# A nanobody against a winged helix DNA-binding domain-containing protein

The nanobody covered a mostly helical surface of its target, a winged helix DNA-binding domain-containing protein. Two stretches of the target chain, far apart in sequence, formed this surface together, presenting many nonpolar side chains with polar and charged ones among them.

Target sequence: MKGKGELSINNMNPIGNLNKIFESRIRLGVMSILMVNNEINFNDLKQMLEVTDGNLASHLNTLEENGYIKVYKGFIGRKTNTTYAITATGEKAFKGHLIALENMIKFTK

Starting nanobody: QLQLVESGGGLVQAGGSMRLSCAASRNIRFYLMGWHRQAPGKQRELVAKILFIFTNYADSVKGRFTISRDNTKNTVYLQMNSLKVEDTAVYYCAAYSLSTDEDYWGQGTQVTVSS

Structure prediction before any mutation:
Amino acid sequence: MKGKGELSINNMNPIGNLNKIFESRIRLGVMSILMVNNEINFNDLKQMLEVTDGNLASHLNTLEENGYIKVYKGFIGRKTNTTYAITATGEKAFKGHLIALENMIKFTK
Amino acid sequence: QLQLVESGGGLVQAGGSMRLSCAASRNIRFYLMGWHRQAPGKQRELVAKILFIFTNYADSVKGRFTISRDNTKNTVYLQMNSLKVEDTAVYYCAAYSLSTDEDYWGQGTQVTVSS
């Protein structure tokens, strides 16, 4: 925005459209992976993001609590196998976050 | 309107390699980009897609094909190794705009793998 050098705040907040849930690099990374992988297991997510079990599990719980991912518990042989998929709500929220980031990038360059 | 132009297709012997390119007419940083293919008499199928650095592949091409992107050149690539006759198809570049929910398609490039 240019013009008179004043900013209007009528429902415009330059950071207000950013989603705090996606401020975590790990949660943003999880959502990015799930946008291109319909369903992926815990170990693959961990390897792609290069994080520890406890750290990843905590972030996945936060995403599930917000309704952004769905958790499927099952087995491969005798071992547990938990997989994750993005929900419609999560996809919409992730797209909104990316649009907000893109708008900020356009303003800085 | 985002325009996509594929190049790099042609004739190749089985076991060979080929690299496809998809040039976009504008910045593709926030697009979900992908390659699809359509063999004669078959439905168009996803081959690979990429968002940022994260990728996904059809099972039939995993380990043989690699999708990549160069955002400074607004270009997406498909490196195809260990090609098989069943990879013969028209390959299409696709882009999905996350901000407008619109799909864009290129015109396609023919890849023919001979035995």

The first stretch included target G29, S32, I33, M35 and V36, followed by the loop residue N37 and, further on, L49. The second included target F94, K95, L98, I99, L101, E102 and I105. In the starting design, the nanobody's CDR1 and CDR2 loops reached both stretches, while CDR3 lay against the second. Nanobody residues are numbered sequentially along the chain shown, not by an antibody scheme.

Nothing here was measured: every structure and outcome was computed. Each step made one replacement in the current lead, the best design up to that point.

## 1. R29→Y

The model suggested that R29→Y did not appreciably affect recognition of the target. The arginine, in CDR1, only grazed target I105, and the tyrosine found no lasting partner. Apparently little was given up, and the ring added nothing in return. The starting design remained the current lead.

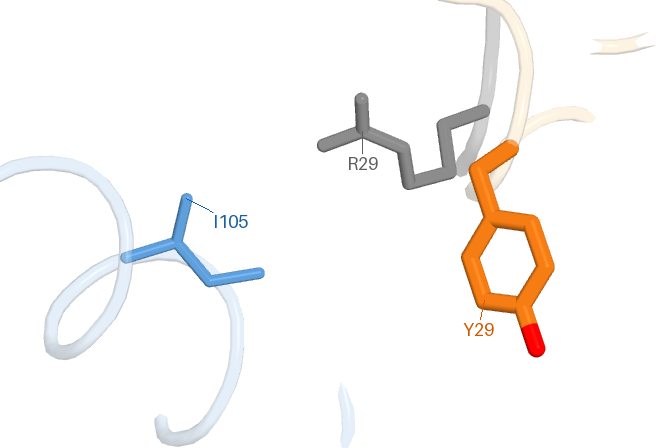
R29→Y beside target I105, with the old side chain in gray, the new one in orange and the target in blue. Dashes in these pictures mark polar contacts in a single prediction; only those that persist from model to model count as bonds in the text.

## 2. L51→D

Incorporating L51→D was predicted to reduce affinity sharply. This CDR2 leucine had rested against target M35 and F94, bridging the two stretches of the site. The aspartate variant could not be placed reliably, so its contacts were unknown. A likely cause was the cost of stripping water from a carboxylate between nonpolar side chains that cannot compensate its charge. L51 was retained.

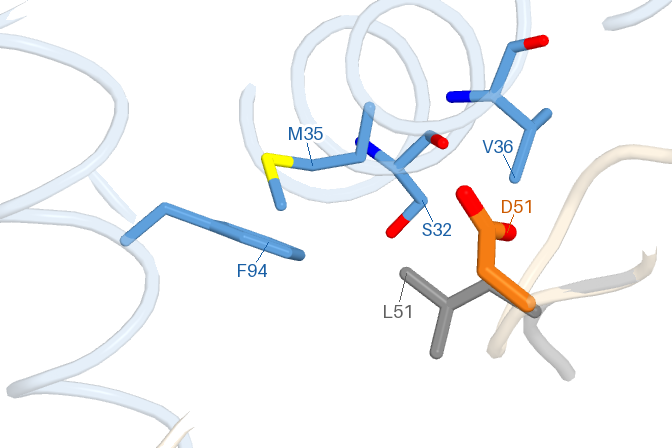
L51→D, with the variant laid onto the earlier design's pose, among target S32, M35, V36 and F94.

## 3. F54→T

F54→T seemed to diminish the computed affinity. The phenylalanine, in CDR2, had lain against target S32 and I33, whereas the threonine variant had no dependable binding geometry. A flat ring can cover a broad piece of helix surface, which a short, branched and partly polar side chain probably could not match. The replacement was dropped.

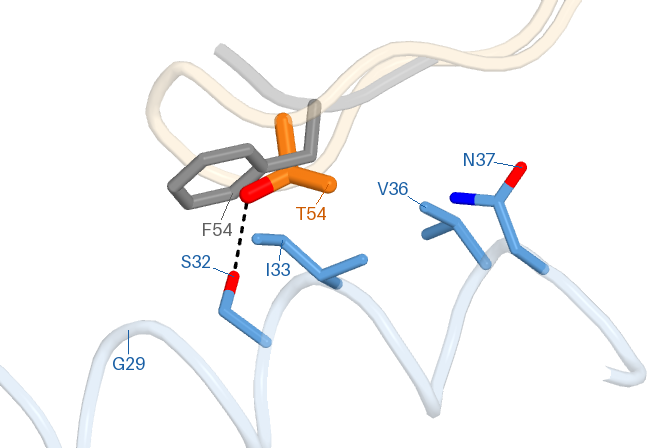
F54→T with target G29, S32, I33, V36 and N37.

## 4. I53→E

With I53→E, predicted binding came out stronger than for the current lead. Neither isoleucine nor glutamate made a persistent contact with the target from this CDR2 position, so the contacts did not explain the gain. A charged side chain may simply have suited a spot outside the interface better than a hydrophobic one. I53→E was carried forward.

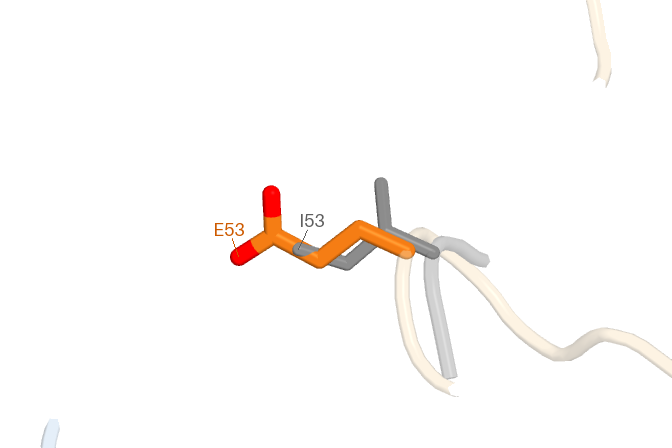
I53→E, with no target residue near enough to be drawn.

## 5. F30→R

In the F30→R variant, the modelled interaction with the target was greatly weakened. The CDR1 phenylalanine had spread across target L98, L101, E102 and I105, on successive turns of a helix. With arginine, no trustworthy arrangement of the complex emerged. Although target E102 offered an opposite charge, the patch was mainly aliphatic and presumably a poor host for a guanidinium group. F30 stayed.

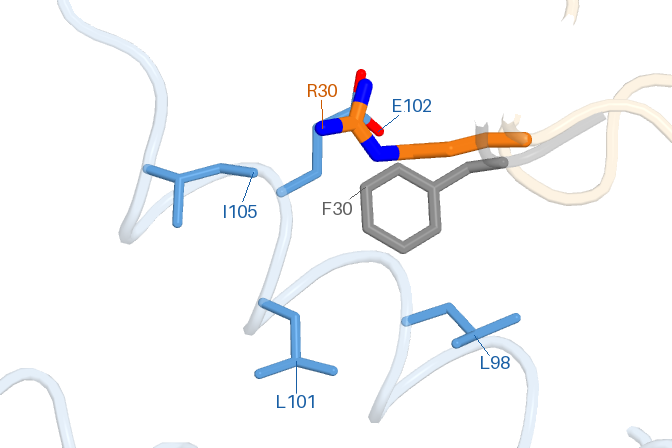
F30→R with target L98, L101, E102 and I105.

## 6. L32→I

As a result of L32→I, the design gained predicted affinity for the target. The CDR1 leucine had touched only target V36, while isoleucine kept that contact and also reached target M35. The two isomers are similarly hydrophobic, but isoleucine branches closer to the backbone, so the benefit probably came from a better match of shape. L32→I joined I53→E in the current lead.

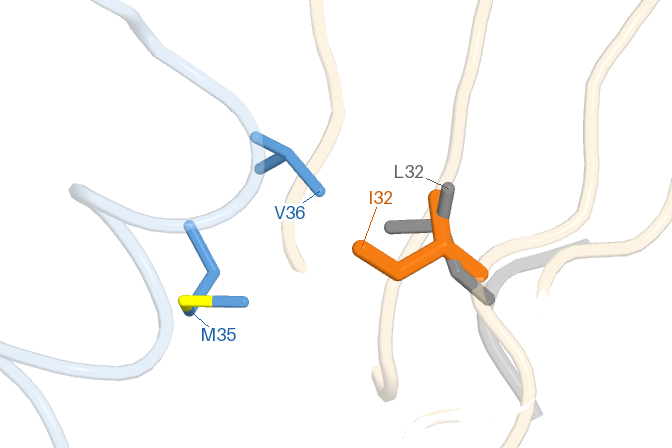
L32→I beside target M35 and V36.

## 7. R29→I

According to the model, R29→I left recognition of the target essentially unchanged. The arginine had no stable contact in this lead, and isoleucine made none either. As with tyrosine in step 1, a more hydrophobic side chain seemed to bring nothing when it did not engage the target. R29 was kept.

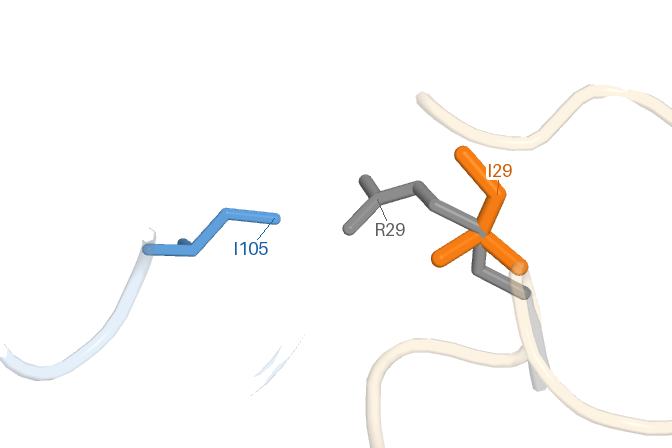
R29→I with target I105.

## 8. L98→H

Incorporating L98→H was expected to cost a great deal of affinity. Binder L98, in CDR3, had nestled against target K95 and target L98, and the histidine variant could not be positioned with confidence. Lysine has a long hydrocarbon stem, so those target residues could offer a nonpolar seat. A polar, planar imidazole plausibly fitted it badly. The current lead was unchanged.

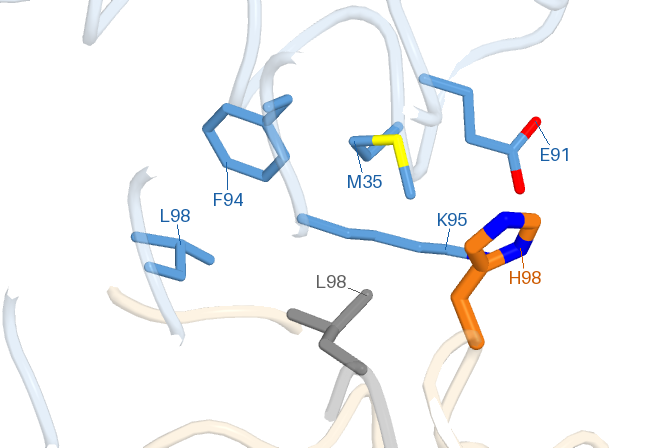
L98→H, with the variant laid onto the earlier design's pose, among target M35, E91, F94, K95 and L98.

## 9. S99→L

S99→L appeared to enhance the modelled affinity. The CDR3 serine had met only target I99, whereas leucine extended across target L98, I99 and E102. CDR1 also engaged more closely: binder R29 gained a salt bridge to target E102 and a contact with target I105, and binder F30 picked up target L101.

The larger nonpolar side chain probably covered helix surface that serine had left open, and it may have steadied CDR1 on the same helix. The current lead now carried L32→I + I53→E + S99→L.

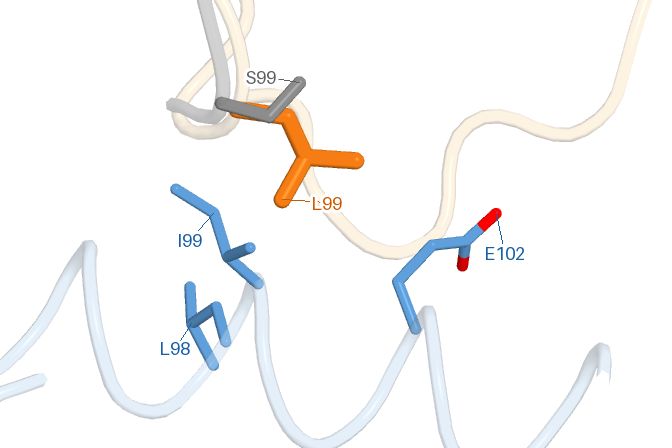
S99→L beside target L98, I99 and E102.

## 10. L51→A

With L51→A, computed binding came out far weaker than for the current lead. Leucine had contacted target S32, M35 and F94, while alanine merely brushed target V36. Binder F52 gained contacts with target F94 and L98, but binder R29, F30 and L98 lost theirs with target I105, L101 and K95, respectively.

Unlike the aspartate of step 2, alanine introduced no charge. This suggested that the position needed nonpolar bulk to fill the space between the two stretches. L51 was retained.

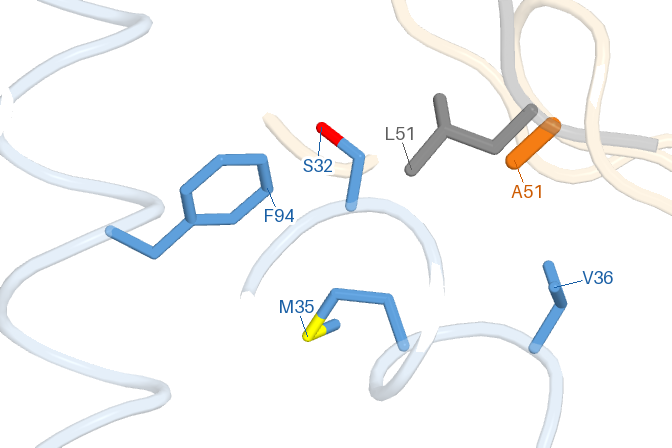
L51→A among target S32, M35, V36 and F94.

## 11. L98→V

In the L98→V variant, the predicted interaction with the target was preserved. Valine held the leucine's contacts with target K95 and L98 and added target F94. Elsewhere, binder F30 reached target I105 and binder F52 reached target L98, while binder Y96 stopped packing against target K95. A somewhat smaller branched aliphatic group seemed to fill this seat adequately. With no clear advantage, it was not adopted.

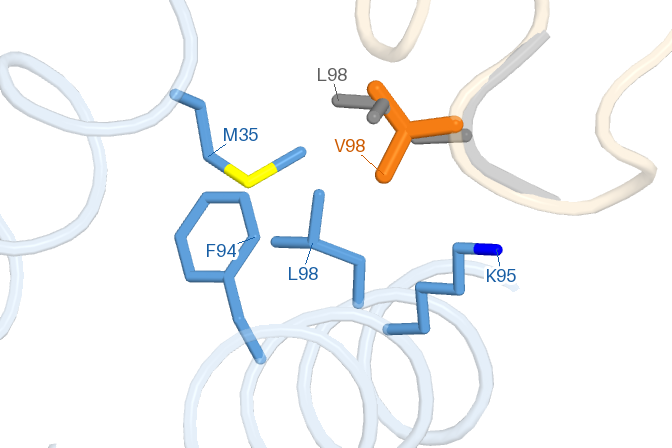
L98→V with target M35, F94, K95 and L98.

## 12. L98→A

As a result of L98→A, much of the predicted affinity was lost. Alanine only skimmed target K95 and L98, where leucine had sat firmly. The neighbouring binder L99 also lost target E102, although binder F30 gained target I105. Taken with histidine and valine, this pointed to a need for an aliphatic side chain larger than a methyl group. Binder L98 stayed.

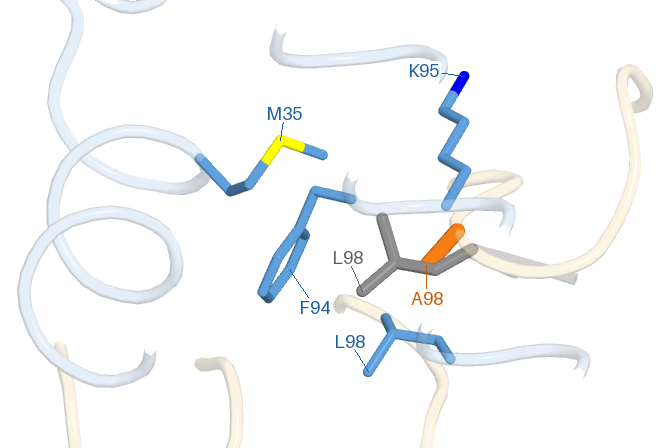
L98→A with target M35, F94, K95 and L98.

## 13. F30→N

The model suggested that F30→N severely hindered recognition of the target. Asparagine formed a hydrogen bond to target E102 but gave up the ring's packing against target L98, L101 and E102. Binder R29 also parted from target I105. A surface hydrogen bond competes with water, and it probably could not repay the loss of so much nonpolar contact. The replacement was discarded.

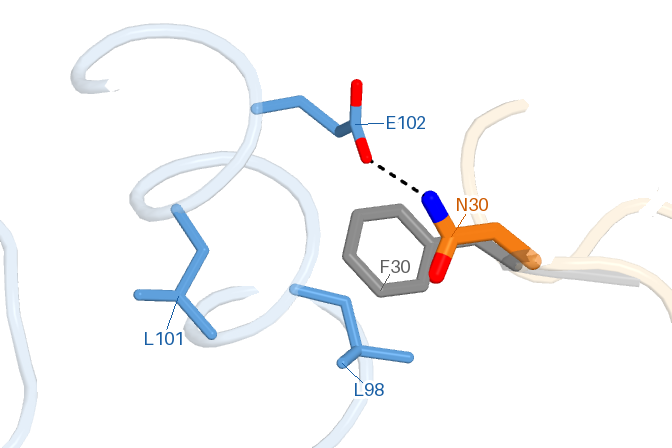
F30→N beside target L98, L101 and E102.

## 14. F30→L

Incorporating F30→L was predicted to reduce affinity. Where the ring had covered target L98, L101 and E102, leucine made only a glancing contact with target L98. Binder R29 lost both its salt bridge to target E102 and its contact with target I105, and binder L98 came away from target K95.

The setback was smaller than with arginine or asparagine. Nonpolar character therefore seemed to help here, but spanning the patch apparently took the reach and breadth of the ring. F30 was kept.

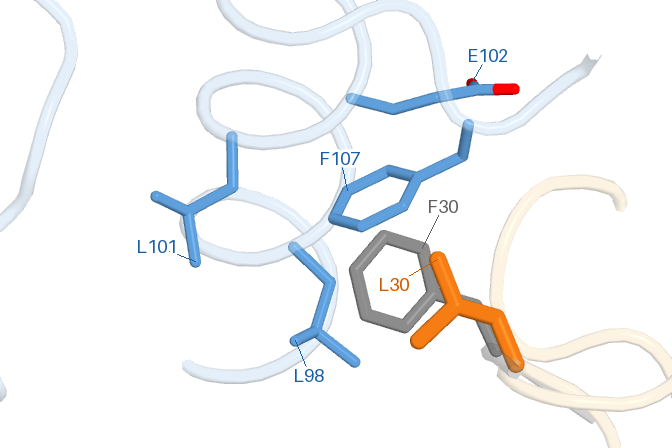
F30→L with target L98, L101, E102 and F107.

## 15. F54→L

F54→L seemed to diminish the computed affinity greatly. In this lead the phenylalanine lay against target G29, S32, I33 and L49, of which leucine kept only S32 and I33. Binder L51 gained target V36, but binder R29, F30 and I32 lost target I105, L101 and M35, respectively.

Glycine leaves a shallow hollow on a helix, and a flat ring probably fitted over target G29 as neither leucine nor threonine could. Those two replacements were made in different leads, so the sizes of their losses were not directly comparable. F54 was retained.

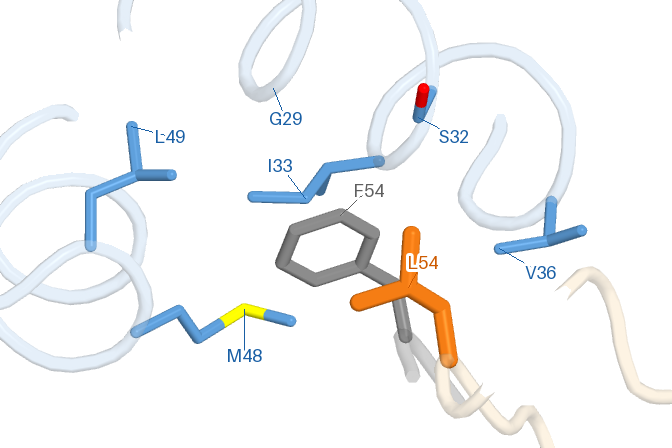
F54→L among target G29, S32, I33, V36, M48 and L49.

## 16. N56→Y

With N56→Y, predicted binding came out about equal to that of the current lead. The CDR2 asparagine had hydrogen bonded to the backbone of target V36 and leaned on target N37. Tyrosine kept only the latter contact, and binder R29 and F30 lost target I105 and L101, respectively. The hydrogen bond thus appeared dispensable, or perhaps the ring made up for it. The replacement was not carried forward.

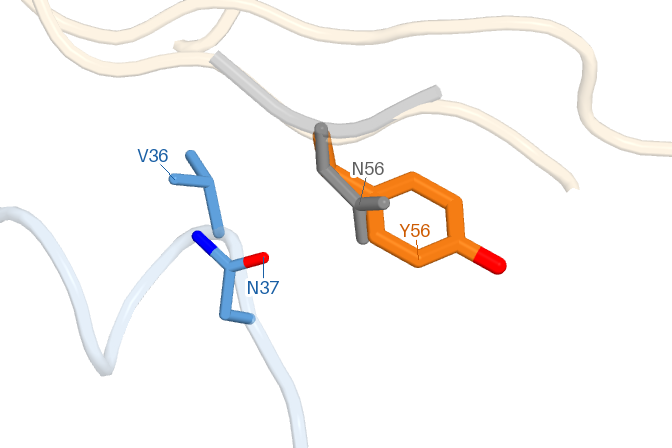
N56→Y beside target V36 and N37.

## The final design

The best design of the series was the lead from step 9, L32→I + I53→E + S99→L. It ranked far above the starting nanobody, and its interface was predicted with confidence.

Final nanobody: QLQLVESGGGLVQAGGSMRLSCAASRNIRFYIMGWHRQAPGKQRELVAKILFEFTNYADSVKGRFTISRDNTKNTVYLQMNSLKVEDTAVYYCAAYSLLTDEDYWGQGTQVTVSS

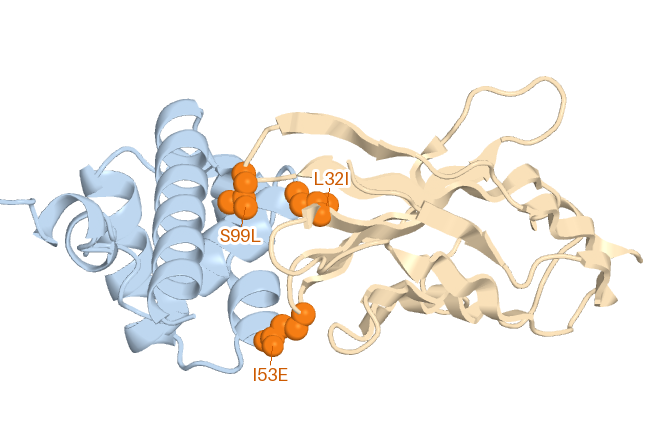
The whole final complex, with the target in pale blue, the binder in pale orange and the side chains of L32→I + I53→E + S99→L as orange spheres.

## What this target wants from a binder

The predictions favored well-fitted nonpolar side chains, with binder positions 30, 51, 54 and 98 carrying the interface. Phenylalanine was preferred at 30, over target L98, L101 and E102, and at 54, over target G29, S32, I33 and L49. Position 51 called for leucine's bulk against target M35 and F94, while position 98 accepted leucine or valine against target K95 and L98. Binder I32 extended the packing to target M35, and binder L99 spread it across target L98, I99 and E102.

Polar contacts accompanied this core. Binder Y96 formed a hydrogen bond and binder D101 a salt bridge with target K95, though neither was varied to test its importance. Binder positions 29 and 56 tolerated the replacements tried, with the caveat that R29 was varied only before its salt bridge appeared. Glutamate was favored over isoleucine at binder position 53, without any lasting target contact.

The predictions argued against putting charged or polar side chains in the four core positions, trimming binder L51 or L98 to alanine, and exchanging the ring of binder F30 or F54 for leucine.